# Reshaping a minibinder against an HPt domain protein

The binder covers a mostly helical surface of an HPt domain-containing protein from Micrococcales. Leucine, phenylalanine, valine and methionine make much of this surface hydrophobic, while lysine, glutamine and serine form a polar flank. The minibinder meets it mainly with its second and third helices. All structures and binding effects described here are computed, not measured.

Target sequence: MLCGFIRHYEAMLDQRVERLQRALSAQDHEDWMDAVLSLKTSSAMAGAQALSTLAARLQEDFAKRPPAPVHWPPMERLAEIMEKLRRLAAETARQLQVFVQQVAGVI

Starting binder: MLTKKERKKRLKRLEKELIALIEDIKKYLENEEENFEELVAANARFFKTFAIAVKSGMSKKTLKKIAKAYVKIASKYAN

Computed backbone of the complex, before any changes:
Amino acid sequence: MLCGFIRHYEAMLDQRVERLQRALSAQDHEDWMDAVLSLKTSSAMAGAQALSTLAARLQEDFAKRPPAPVHWPPMERLAEIMEKLRRLAAETARQLQVFVQQVAGVI
Amino acid sequence: MLTKKERKKRLKRLEKELIALIEDIKKYLENEEENFEELVAANARFFKTFAIAVKSGMSKKTLKKIAKAYVKIASKYAN
Repeated sequence: MLCGFIRHYEAMLDQRVERLQRALSAQDHEDWMDAVLSLKTSSAMAGAQALSTLAARLQEDFAKRPPAPVHWPPMERLAEIMEKLRRLAAETARQLQVFVQQVAGVI
Repeated sequence: MLTKKERKKRLKRLEKELIALIEDIKKYLENEEENFEELVAANARFFKTFAIAVKSGMSKKTLKKIAKAYVKIASKYAN
């Protein structure tokens, strides 16, 4: 049950990060805001502090901007953001796998 | 090293902490934006404390009860 919750978060994490990339590629501000909220909320519940903090900051930054892509951060900055998100997601997944290994034999 | 009484007391303390964290998380979720940092920290501490409870030999029955209570509130807001 608890392990299932964590395994589900881990399994969806790559999809959530790639949804952000797809929203940027589609120049879809609304989809990006939905995707960042989903990442923020799920990461907070998984106790993933670095990922949830970054998602919250991105949510705030993009919420302040007009939706048109001309008002978004430059392409190089967006690429840096996505690289950081992917790196943190991989680190988070590794940490959650350790937790599951510690508790799975008991519950 | 620990006596039977001391181990039982420690396990009771861990159980109380886990239950208190679940109640804190439920409360923080009522105003998630205002309590975001607290919500994240409480969830992180819950998982750390749960792993300590497992290592400390808390009964499987008690661990499952706590885990079920946590997932009930977390599933509502994370999925």

Each mutant is built on the running best, initially the starting design. Substitutions always refer to the binder.

## F36→H, V40→L and F47→Y

In helix 2, F36→H replaces a ring lying on target K40, A44, S52 and A56, and V40→L enlarges a neighbor of target A44 and Q49. F47→Y adds a hydroxyl to a ring nestled among target L2, I6, A46 and F99.

Predicted binding is about the same, so the start is kept. H36 hydrogen-bonds to target S52 but packs less widely, and L40 also reaches that serine. Y47 keeps the ring's contacts and hydrogen-bonds to the target's M45 backbone. Gains and losses may cancel.

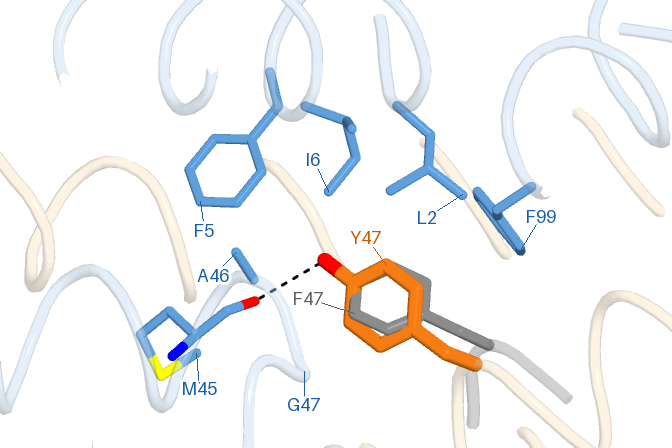
F47→Y, with the old side chain gray, the new one orange, and target residues including L2, M45 and F99 blue. The close-ups each come from a single predicted structure, whose polar contacts are dashed; the discussion ignores those that don't recur across predictions.

## F47→W, K60→R and A74→L

F47→W enlarges the same ring. In helix 3, K60→R and A74→L alter residues touching target V106 and F5, respectively.

The calculation strongly disfavors this mutant, and it is dropped. No reliable binding pose emerges, so crowding at binder position 47 or 74 is only a guess.

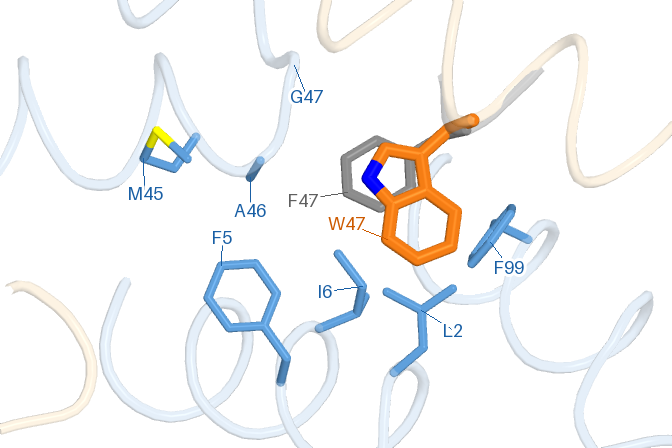
F47→W laid onto the earlier design's pose, near target L2, I6 and F99.

## F47→I

F47→I alone swaps the ring among target L2, I6, A46 and F99 for a smaller, branched side chain.

Predicted binding is weaker, and F47 stays. Of those partners, isoleucine reaches only F99, suggesting that a hydrophobic residue must also fill this pocket.

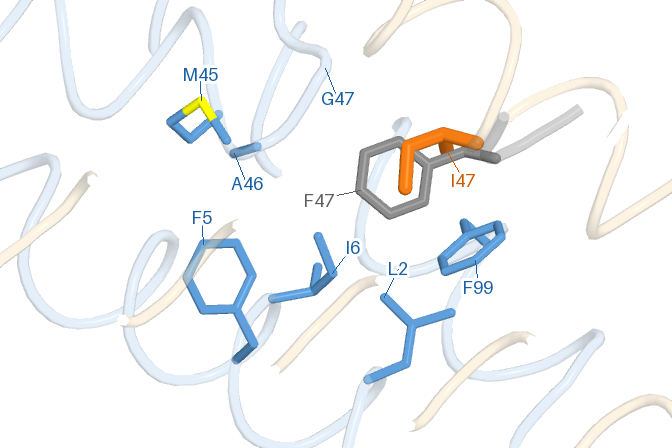
F47→I amid target L2, I6, A46 and F99.

## L29→N, V40→Q and A51→L

L29→N changes a helix 1 residue resting on target M45. In helix 2, V40→Q alters the contact with target A44 and Q49, and A51→L the contact with target F99.

This mutant outperforms the start in silico and becomes the running best. Q40 hydrogen-bonds to target S52 and T53, L51 lies against target Q102, and N29 only grazes target M45. Glutamine's amide plausibly suits the polar flank, though its contribution is not isolated.

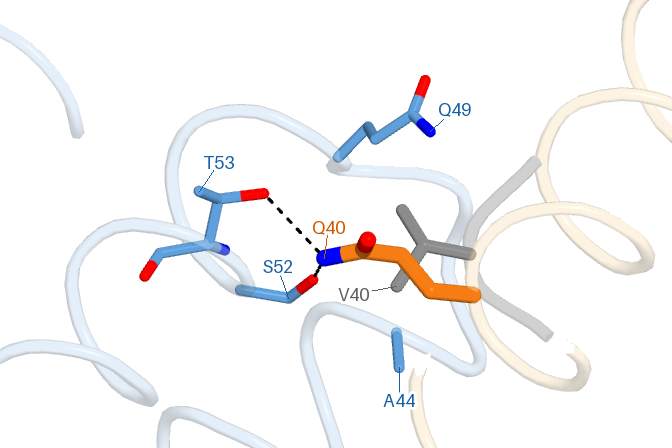
V40→Q beside target Q49, S52 and T53.

## F47→E, A67→F and N79→Y

F47→E puts a charge in the pocket by target F99. A67→F enlarges a helix 3 residue touching target L2, and N79→Y replaces the terminal residue, whose backbone hydrogen-bonds to target R16.

The combination is predicted to destabilize the complex greatly and is discarded. E47 retains only target F99 and Y79 has no lasting contact, although F67 reaches target L2, C3, F99 and I107. Placing a carboxylate in hydrophobic surroundings is a likely cost.

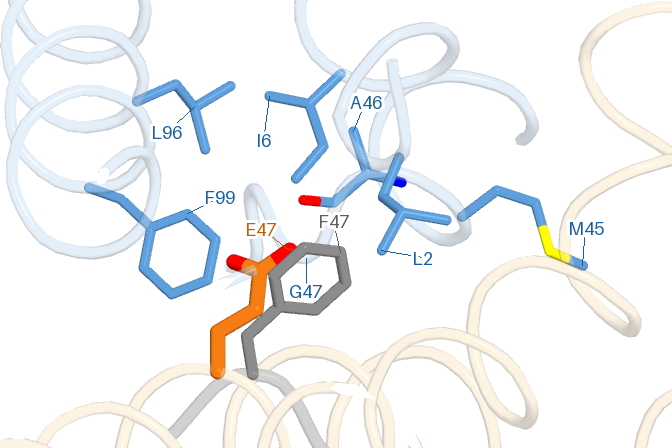
F47→E among target L2, I6 and F99.

## Y77→H

Y77→H changes a helix 3 ring that merely brushes target T41 and M45.

The calculation shows no clear preference, so Y77 remains. H77 makes no persistent contact, while binder E33 forms a salt bridge with target K40. Position 77 appears to contribute little.

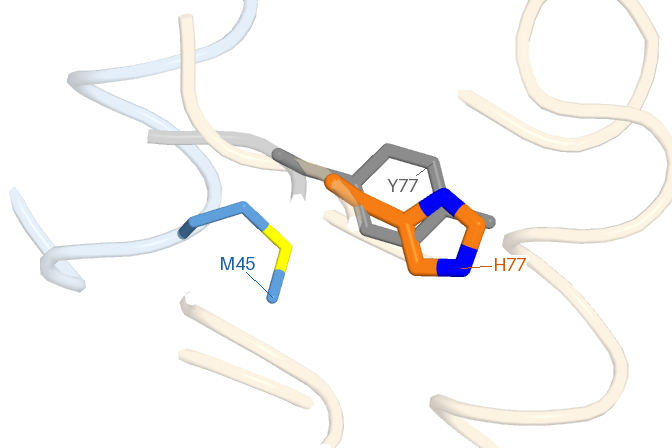
Y77→H near target M45.

## N43→M, A44→T and A74→M

N43→M removes a helix 2 amide that hydrogen-bonds to the target's A44 backbone and touches its M45. A44→T changes a binder residue skimming target G47 and Q49, and A74→M lengthens the one on target F5.

The mutant underperforms in silico and is set aside. M43 keeps the packing without the hydrogen bond, T44 meets target Q49, and M74 adds target M45. Binder F36 loses target S52 and A56, so the added bulk may shift the binder.

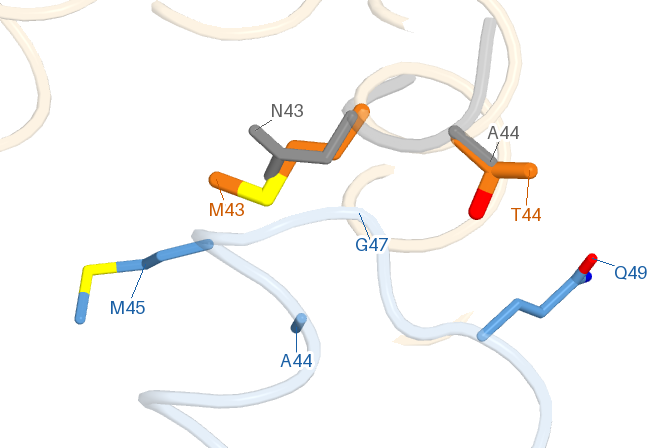
N43→M and A44→T opposite target A44, M45, G47 and Q49.

## N29→M, Q40→Y and A74→W

N29→M alters a marginal neighbor of target M45, Q40→Y replaces the amide bonded to target S52 and T53, and A74→W puts a large ring beside target F5.

Predicted binding is far weaker, and none is kept. With no dependable pose, contacts cannot explain why, though tryptophan may be too large at position 74.

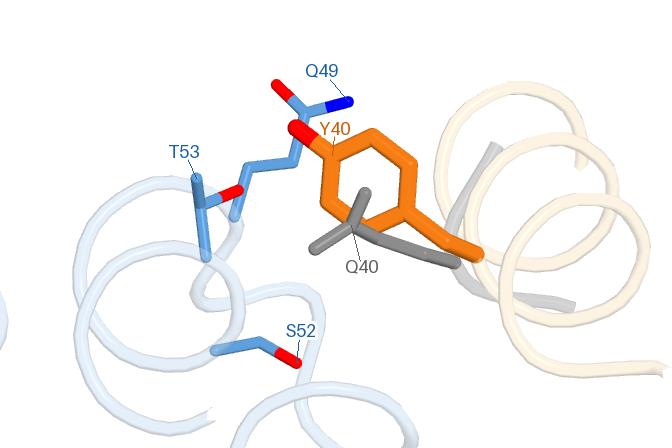
Q40→Y with target Q49, S52 and T53.

## F50→H

F50→H makes a helix 2 ring smaller and more polar where it meets target L2, V103 and I107.

This single substitution is strongly disfavored by the calculation, and F50 stays. Histidine holds only target L2, and binder K60 and K64 lose target V106 and I107. The patch probably needs a broad nonpolar partner.

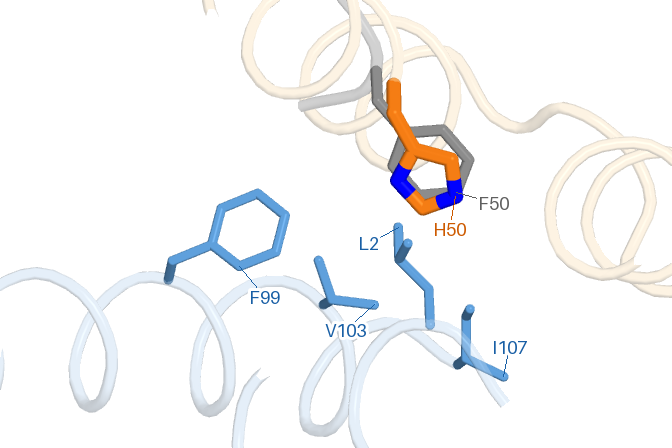
F50→H facing target L2, V103 and I107.

## R10→E, N29→L and R45→K

R10→E in helix 1 and R45→K in helix 2 change residues without stable target contacts. N29→L restores leucine where asparagine grazes target M45.

Predicted binding hardly moves, and the running best stands. L29 again rests on target M45, a contact that seems to matter little.

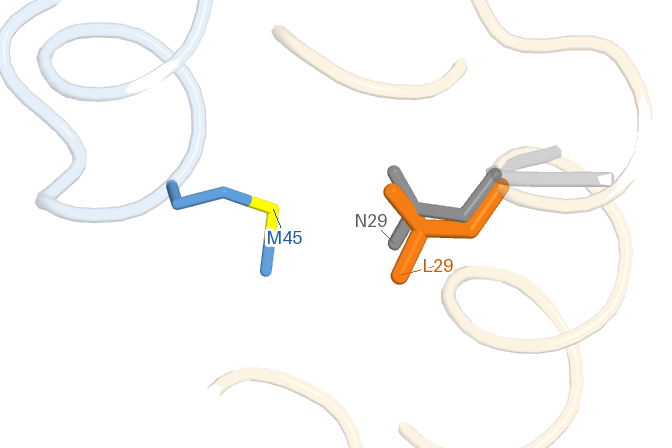
N29→L next to target M45.

## N43→I, A67→S and S75→A

N43→I replaces the amide bonded to the target's A44 backbone. In helix 3, A67→S adds a hydroxyl beside target L2, and S75→A trims a residue just reaching target F5.

The calculation favors this mutant, making it the running best. I43 lies on target A44 and M45, S67 hydrogen-bonds to the target's L2 backbone, and binder Y70 and A74 gain packing against target M45. These gains may outweigh hydrogen bonds lost from binder N43 and Q40, but no single substitution can take the credit.

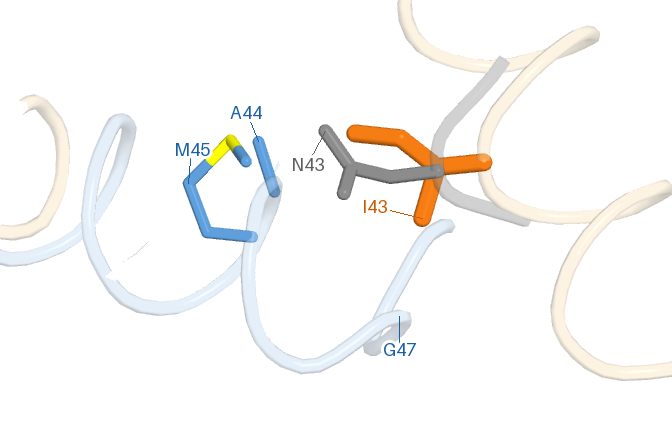
N43→I alongside target A44, M45 and G47.

## L39→A, K64→I and Y77→H

L39→A shortens a helix 2 residue now lacking a steady partner. K64→I changes a helix 3 contact with target I107, and Y77→H revisits the fringe near target T41 and M45.

The result is a near tie in silico, so nothing carries forward. H77 settles against target T41 and M45, but I64 loses target I107 and binder I43 loses target M45, perhaps an even trade.

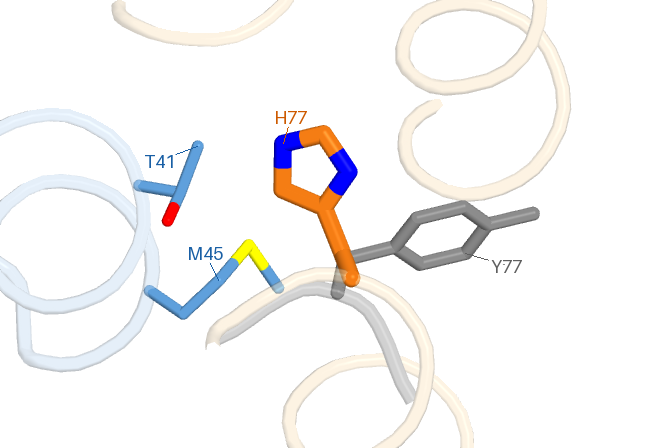
Y77→H beside target T41 and M45.

## A74→R

A74→R introduces a long, charged side chain where a methyl group meets target F5 and M45.

The mutant underperforms by a wide margin in silico, and A74 stays. R74 keeps target F5 but loses M45, and nearby binder V71 and A78 also shed contacts. The helix probably sits too close to this hydrophobic surface to accommodate arginine.

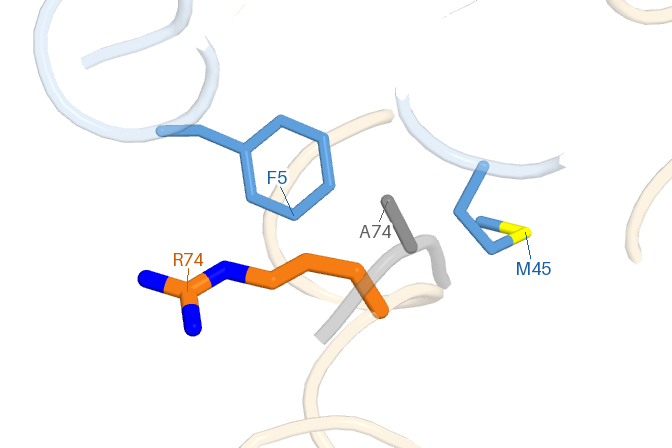
A74→R against target F5 and M45.

## I43→L, A74→V and A78→L

I43→L reshapes the contact with target A44 and M45. A74→V and, in the terminal loop, A78→L enlarge alanines on target F5 and M45, the latter also touching target S42.

Predicted binding weakens, and the mutant is dropped. L43 and V74 keep their partners, while L78 touches target F5 and H8, with a backbone hydrogen bond to the histidine. Binder F36, F47 and Y70 lose some packing, hinting that bulk here unsettles the wider interface.

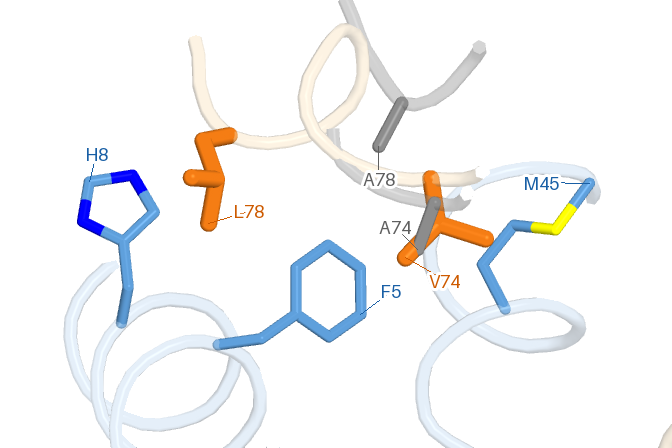
A78→L and A74→V near target F5, H8 and M45, with the old binder laid onto the new pose.

## E32→L

E32→L removes a helix 2 carboxylate that forms a salt bridge with target K40.

The substitution is predicted to stabilize the complex and joins the running best. L32 only brushes target T41, but binder E33 takes over the salt bridge and F36 regains target A44. The benefit may be indirect, with E33 better placed to pair with the lysine.

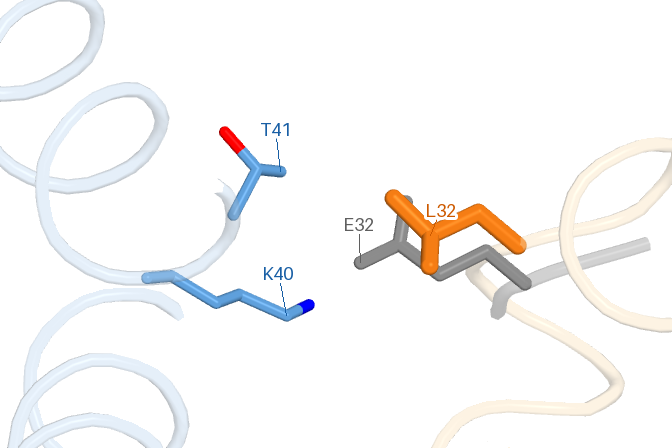
E32→L near target K40 and T41.

## I19→K, I22→V and K64→I

I19→K and I22→V alter helix 1 residues with no lasting target contact, while K64→I replaces a lysine now grazing target I107.

Predicted binding is essentially unchanged, and the running best stays. I64 rests on target I107, while binder S67 trades its hydrogen bond to target L2 for packing. These shifts may offset each other.

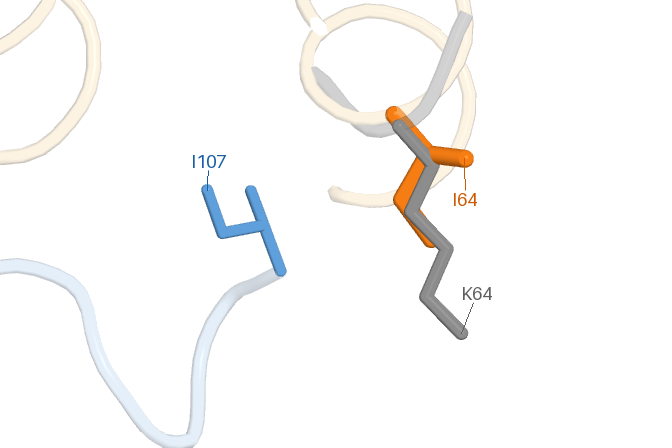
K64→I beside target I107.

## The resulting design

The overall best carries L29→N, E32→L, V40→Q, N43→I, A51→L, A67→S and S75→A. Its interface is confidently modelled, and its predicted binding is far stronger than that of the start.

Final binder: MLTKKERKKRLKRLEKELIALIEDIKKYNENLEENFEELQAAIARFFKTFLIAVKSGMSKKTLKKISKAYVKIAAKYAN

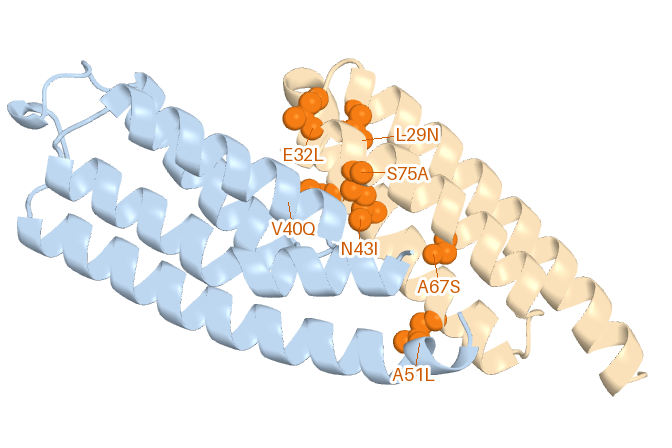
The final complex, with the target pale blue, the binder pale orange, and side chains that differ from the start as orange spheres.

## What this target wants from a binder

The predictions favor aromatic anchors on helix 2: F47 among target L2, I6 and F99, and F50 against target L2, V103 and I107. Tyrosine appears tolerated at 47. Isoleucine at 47 and histidine at 50 are each disfavored alone, as are combinations placing glutamate or tryptophan at 47.

Over target F5 and M45, the calculation prefers a small residue at binder position 74. Every mutant enlarging that alanine underperforms, although only arginine is tested alone. Binder I43, Y70, V71 and A78 complete the packing in this region, while the hydroxyls of S67 and Y70 suit the target's backbone.

On the polar flank, the favored design lays F36 across target K40 and S52, pairs Q40 with target T53, and offers E33 to target K40. Overall, the predictions favor keeping charge on this flank, filling the hydrophobic pockets with fitted rings, and avoiding bulk where helix 3 passes target F5.